Substitutions in a minibinder against a Pseudomonas viridiflava DJ-1/PfpI family protein

The starting design was an 81-residue minibinder: PPERPRLTILTIAVDEDGRRSEVTIVIEPDNTVTIERSDAPAAIIRDPRGRPVLRIALPGVPLADAERAGRETDVPVPVYN

Its target was a DJ-1/PfpI family protein from Pseudomonas viridiflava, possibly a single domain of it: SLHKLDLLVVCGGYRTALKADTGLNDLLQAAAEQSVMLAGLWNGAWFLGSAGLLDGYRCALHPEHRPALAEICRDAQATSEAFVIDRDRLTASSPAGAFHMALEWIGSLHGKA

Backbone model:
């Protein structure tokens, strides 16, 4: 049940084939409809874009992968930052970025009492 | 003091062949991490070259060795079993 998730992460490696995956797209779209936070690590941003879930969002993406994302998602604002948290989307382009992204996200969930 | 909420995280890893594996991770407010459901040995965070750098969790998730090693550095800390 997607509604119990606090975060759904898609991660791929340097050599992951960037091909549309209808089952993954359906899952990501269903999670977004349930207001689940979505994260993409490495090539994970491409999969978020492939599902139509980065339109109008800033995201972190290594320059090498930028043309592939632009082919499928022209409204994503790919940056050269190590990570980006933009509303309900989290992206990281490096291992250090993913670490800091996780720290910042978890930290934002601790209240200010 | 405020308590961190109990977190449920689903990680989907996509390998070089496009195959997917899933790991559901629960992080308790005391930072205890458990694997609630897995159809793969672990979620693996990979560097841009595809090499595994973290196993089971996102950076900063409090698995003993991974969290301790990564908590105090700006650089990725490889965590292998």

The binder's first strand lay alongside a target strand, with T8, L10, I12 and V14 making backbone hydrogen bonds to the stretch from target D6 to C11. Binder L7 rested against target D6, W105 and L109, binder L10 against target L5 and L8, binder I12 against target L24, and binder V14 against target T16 and F47. At one end, binder R4 met target H110. At the other, binder E16 met target R15, and binder R20 formed a salt bridge with target D21.

All structures and effects on binding were computed by a predictive model, not measured. Below, residues belong to the binder unless marked as the target's, and the parent sequence is the best design at that point.

Round 1. S21→A with D39→N was predicted to be advantageous, and the pair entered the parent sequence. Neither position 21, in the second strand, nor position 39, in a loop, held a steady target contact before or after. The binder shifted, however: P48 gained a backbone hydrogen bond with target A96, and both P48 and Y80 settled against target F99. The benefit was presumably indirect and could not be assigned to either substitution.

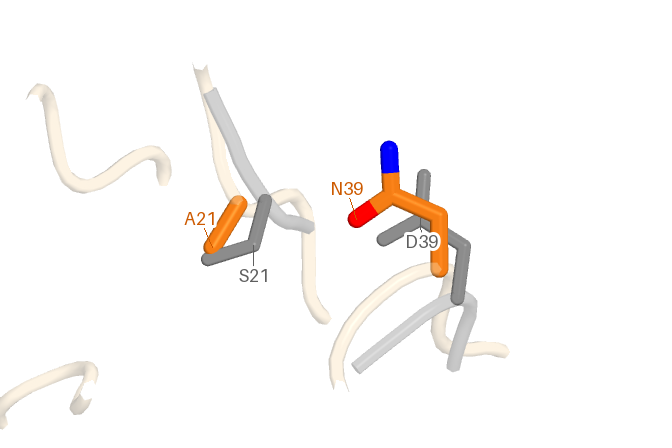
S21→A and D39→N, with old side chains in gray and new ones in orange; target residues, otherwise blue, are too distant to appear. The close-ups each come from a single predicted structure, whose polar contacts are dashed; the text follows the consensus of the predictions, so the two can differ.

Round 2. R4→I was predicted to be tolerated, with no real change, and the parent sequence was kept. In the N-terminal loop, isoleucine touched target I106 and H110 just as arginine had, suggesting that the positive charge was dispensable. Contacts of L7 with target I106 and Y80 with target F99 disappeared at no evident cost.

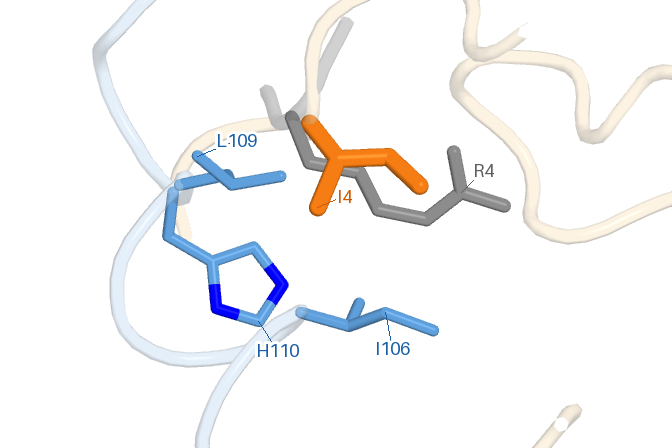
R4→I beside target I106, L109 and H110.

Round 3. The calculation strongly disfavored L7→N. Leucine, early in the first strand, had lain against target D6, W105, I106 and L109, whereas the variant could not be placed on the target with confidence. A shorter, polar amide was probably a poor replacement on this largely hydrophobic patch.

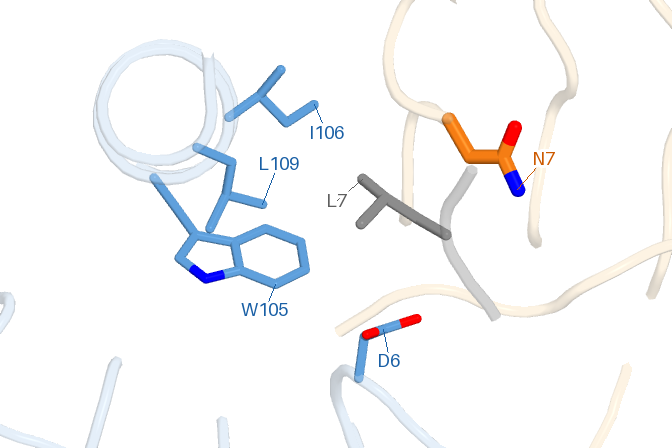
L7→N laid onto the parent's pose, with target D6, W105, I106 and L109.

Round 4. V14→H was predicted to be severely damaging. Histidine kept valine's backbone hydrogen bonds and its contact with target F47, exchanged packing against target T16 for L24, and hydrogen-bonded to target D21. Meanwhile R20 lost both its salt bridge to target D21 and its contact with target L24, and P2 left target G111. The larger ring appeared to compete with R20 for the same partners.

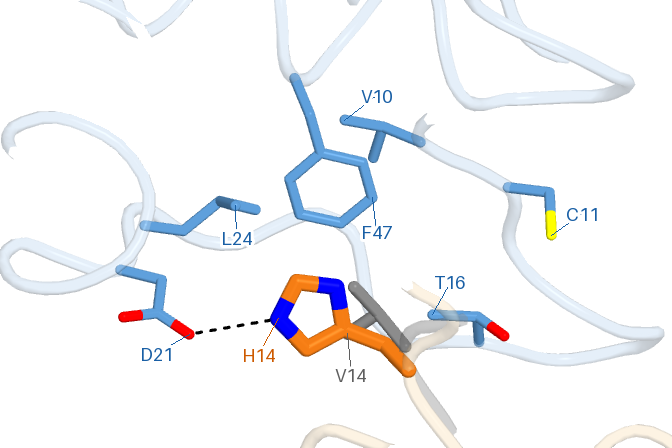
V14→H among target C11, T16, D21, L24 and F47.

Round 5. Together, L7→K, V14→N and D74→K were heavily disfavored by the calculation. No reliable binding arrangement emerged. Two nonpolar side chains that had covered target W105, I106, L109 and F47 became charged or polar, a likely cause. D74, in the sixth strand, had only grazed target C11 and W42, but the effect of its charge reversal could not be separated.

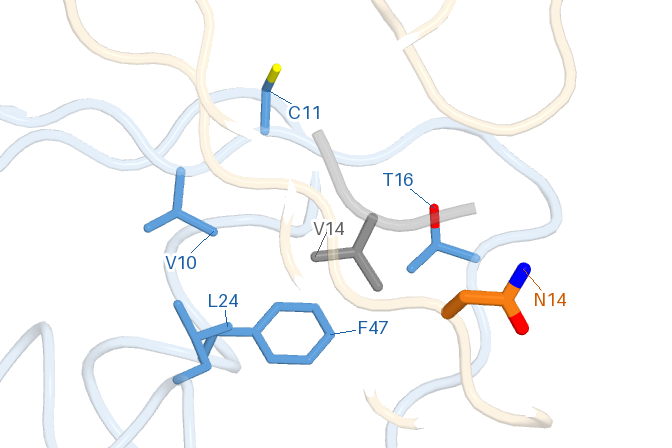
V14→N overlaid on the parent's pose, near target T16, L24 and F47.

Round 6. The combination R4→N, T8→Q and I12→L was predicted to be highly damaging. N4 hydrogen-bonded to target H110 but lost target I106, while Q8 added contact with target L5 and backbone pairing with target L7. L12 kept its strand pairing but traded target L24 for V10. The binder moved, and P2 lost target G111. Leucine's different branching may have fitted less well, though no substitution was isolated.

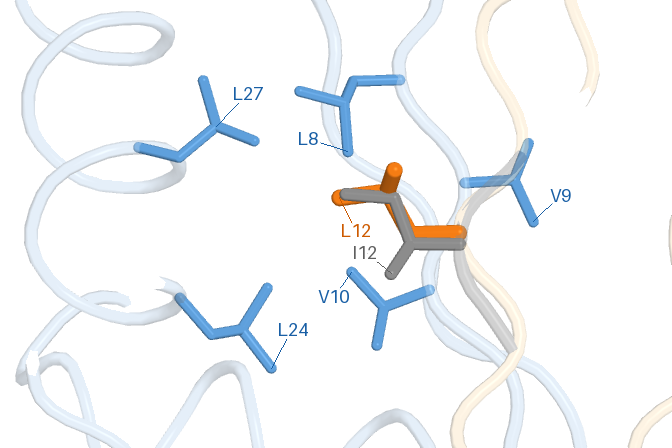
I12→L with target L8, V9, V10, L24 and L27.

Round 7. R6→Y with L10→K was strongly disfavored by the calculation. The model found no convincing placement for this variant. Loop residue R6 had merely brushed target D6, whereas L10 had nestled against target L5 and L8. Putting a charge beside those leucines therefore seemed the likelier problem.

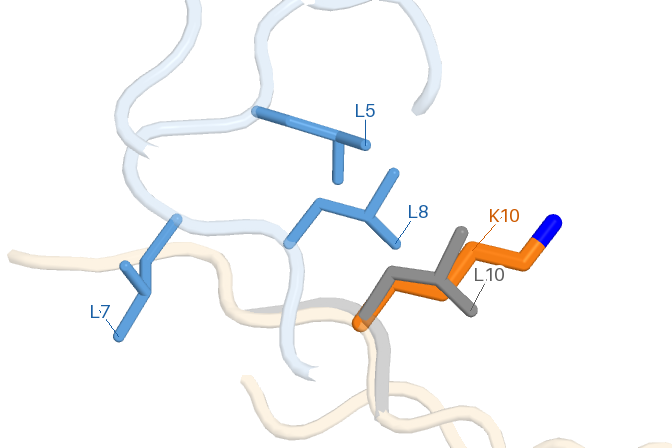
L10→K next to target L5, L7 and L8.

Round 8. V14→F, D74→M and V77→A were jointly predicted to be damaging. Methionine reached target C11, L41, W42 and A98, where aspartate had made little contact, and loop position 77 remained without a steady partner. Phenylalanine added target L24 but lost the backbone hydrogen bonds to target C11 and T16. The pose changed, costing P2, L7 and R20 contacts. Disturbed strand pairing may have outweighed the new packing.

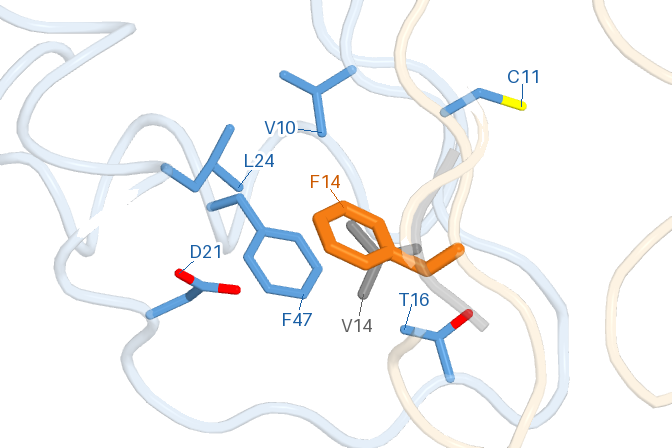
V14→F among target C11, T16, L24 and F47.

Round 9. The calculation disfavored T11→V with L58→Y. Valine lay against target V9 as threonine had, and loop position 58 made no lasting contact in either form. As the binder repositioned, P78 gained target P95, but P48 lost its hydrogen bond to target A96, L7 lost target I106 and P2 lost target G111. The substituted residues' own contacts did not explain the result.

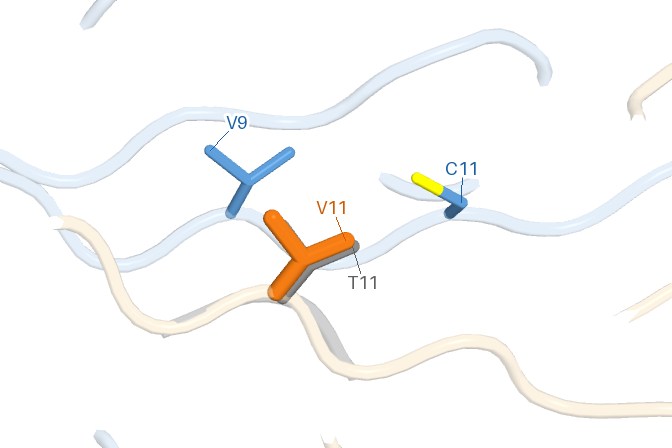
T11→V beside target V9 and C11.

Round 10. T11→V, R49→A and P78→A were favored by the calculation, and all three were carried forward. V11 kept target V9, a reasonable nonpolar match. In the loops, A49 gave up a marginal contact with target P95, and A78 retained target A102 while releasing target F99 and L103. R51 and P76 now met target F99, and P76 also met target A98, while P2 and P48 lost contacts. Repacking along this target helix may have helped, but the credit belonged to the set.

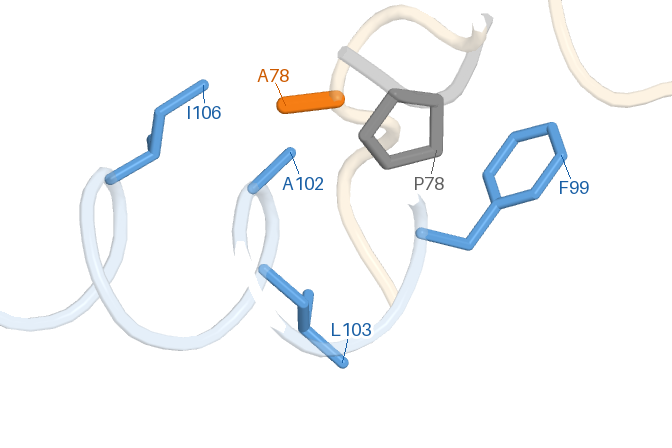
P78→A facing target F99, A102, L103 and I106.

Round 11. A damaging effect was predicted for E16→H with V77→K. Histidine, in the loop after the first strand, still touched target R15 but lacked glutamate's salt bridge, and position 77 again had no stable contact. The binder shifted, taking R51 and P76 off the target helix. Loss of the charge pair was a plausible contributor.

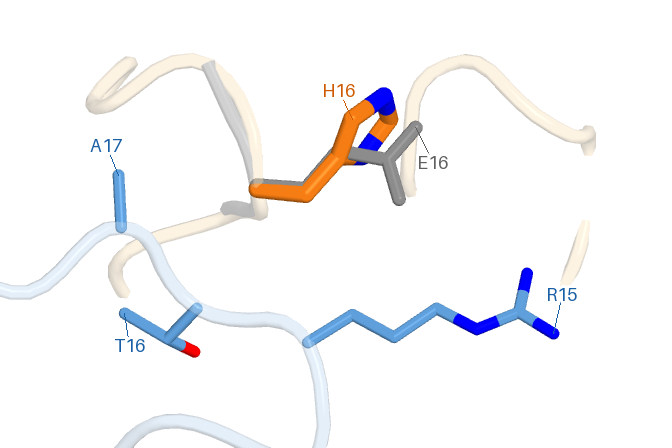
E16→H near target R15, T16 and A17.

Round 12. E3→S, V11→A and P76→D were predicted to be tolerated, leaving the parent sequence unchanged. Position 3 kept its hydrogen bond to target G111, which used only backbone atoms. Alanine scarcely reached target V9, and aspartate, in the sixth strand, lost proline's contacts with target A98 and F99 as the pose shifted. Neither piece of packing seemed essential.

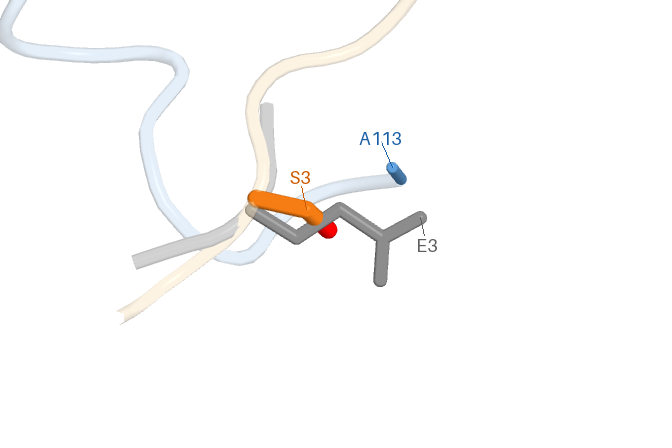
E3→S with target A113.

Round 13. The calculation was essentially indifferent to R4→Q with I9→L, and neither was retained. Glutamine preserved contacts with target I106 and H110, adding target L109 and a hydrogen bond to target H110. Leucine, in the first strand, touched target W105 as well as target L7. The extra contacts brought no predicted gain.

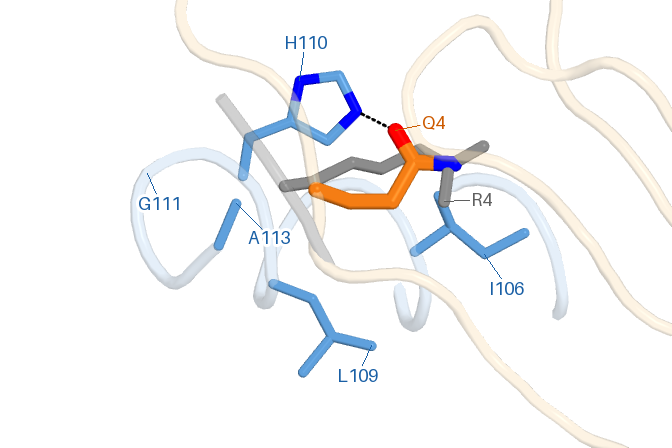
R4→Q beside target I106, L109 and H110.

Round 14. L10→I with E16→N was predicted to be very damaging. Isoleucine kept leucine's partners, while asparagine stayed against target R15 without the salt bridge. The binder moved, gaining hydrogen bonds at R4 and T8 but losing the helix contacts of R51 and P76. The missing charge, the altered branching at position 10, or both could have been responsible.

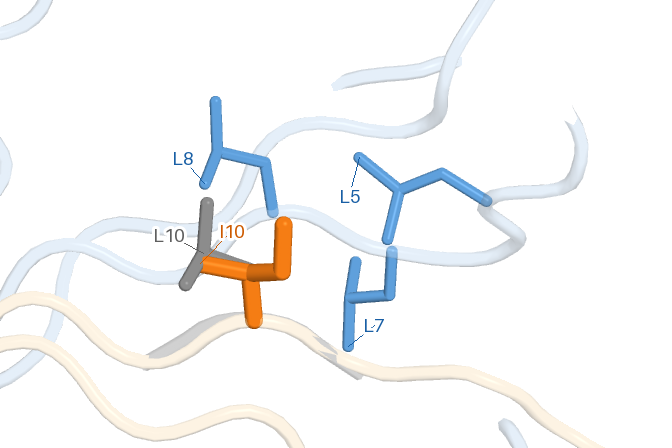
L10→I against target L5, L7 and L8.

Round 15. The calculation strongly favored P62→S, which joined the parent sequence. Neither proline nor serine at this loop position contacted the target steadily. Elsewhere, P1 gained target A113, I9 gained target W105 and Y80 gained target I106. Releasing proline's backbone constraint may have let the binder settle better, although local contacts offered no explanation.

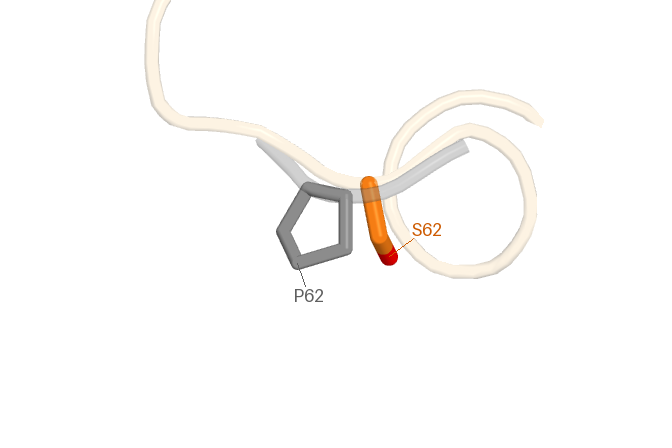
P62→S, with no target residue near enough to be drawn.

Round 16. E3→G was predicted to be neutral and was not adopted. Glutamate had only skimmed target H110, and glycine made similarly faint contacts from target L109 to A113. P1 lost target A113 and Y80 lost target H110, suggesting that these peripheral contacts mattered little.

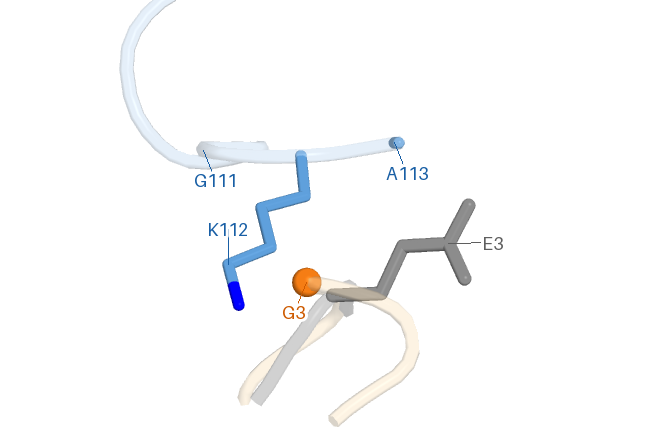
E3→G near target G111, K112 and A113.

Round 17. L10→F, D17→M and Y80→V were disfavored by the calculation. Phenylalanine retained leucine's contacts, and loop position 17 still only grazed target A17. Near the C-terminus, valine kept target I106 but lost target H110, while P1 left target A113 and P2 gained target G111. Extra bulk at position 10 or reduced coverage at position 80 might have accounted for the decline.

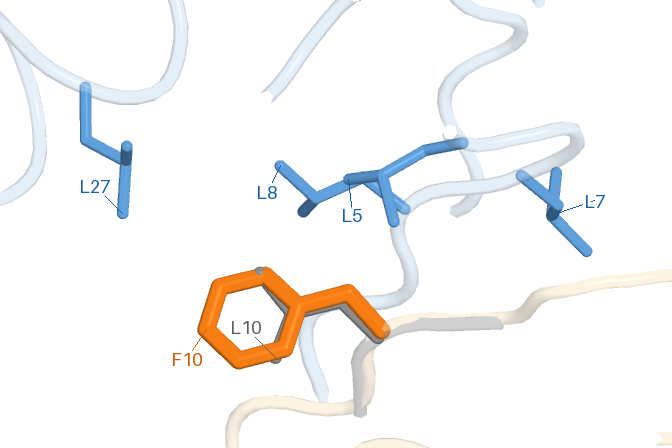
L10→F with target L5, L7, L8 and L27.

Round 18. On its own, L10→H was predicted to be severely damaging. Histidine preserved the backbone pairing and still lay against target L5 and L8. R4 gained target H110, but I9 lost target W105 and D15 lost a backbone hydrogen bond with target A17. A polar ring probably suited the two target leucines poorly, even though its neighbors were unchanged.

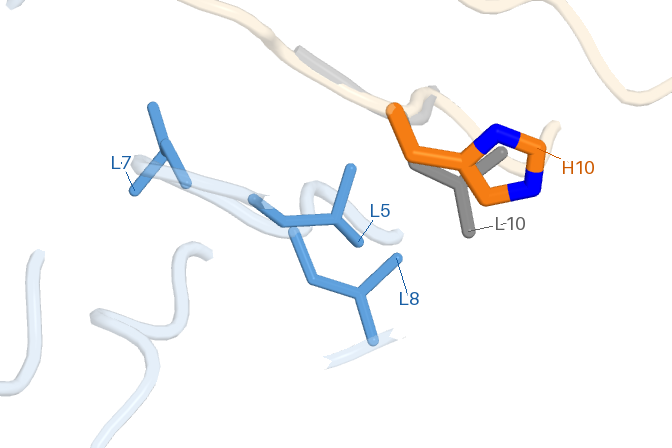
L10→H beside target L5, L7 and L8.

Round 19. The calculation disfavored L7→E, E16→F and D17→Q. E7 kept target D6, W105 and L109 but lost target I106. F16 touched target R15 without a salt bridge, and Q17 remained marginal at target A17. R4 gained target I106, and Y80 hydrogen-bonded to target H110. Likely costs were the lost charge pair and a carboxylate placed on a hydrophobic patch beside acidic target D6.

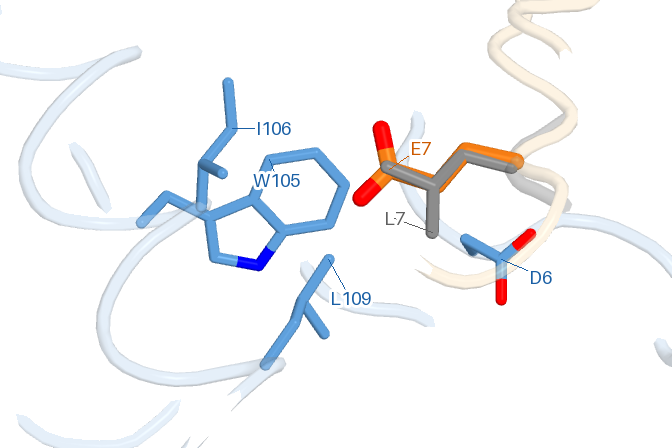
L7→E with target D6, W105, I106 and L109.

The best design came from round 15 and carried T11→V, S21→A, D39→N, R49→A, P62→S and P78→A. It was strongly favored over the start, and its interface was predicted with confidence.

Its sequence was: PPERPRLTILVIAVDEDGRRAEVTIVIEPDNTVTIERSNAPAAIIRDPAGRPVLRIALPGVSLADAERAGRETDVPVAVYN

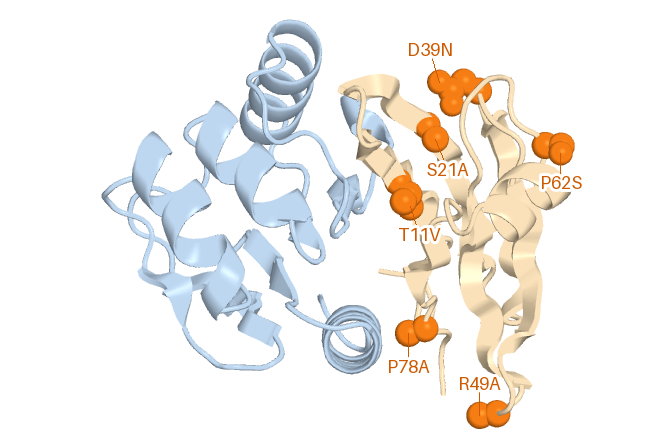
The final complex, with the target in pale blue, the binder in pale orange and side chains that differ from the start as orange spheres.

Against this target, the predictions favored a binder strand paired with target D6 to C11 and bearing well-fitted aliphatic side chains. They preferred leucine at position 7 against target W105, I106 and L109, leucine at 10 against target L5 and L8, and a compact valine at 14 against target T16 and F47. Isoleucine at 12, against target L24, also appeared worth keeping, though it was changed only in combination. Beyond the strand, the favored design paired E16 with target R15 and R20 with target D21. Every variant that lost either salt bridge fared worse, although other changes always accompanied the loss.

The predictions allowed more freedom at positions 3, 4, 9, 11 and 76. Gains came mostly with substitutions outside the paired strand, notably serine at 62, and coincided with rearranged packing around target A98 to I106. The calculation argued against polar or charged residues at 7, 10 and 14, rings at 10 and 14, removal of the acid at 16, and new contacts made at the expense of strand pairing or the salt bridges.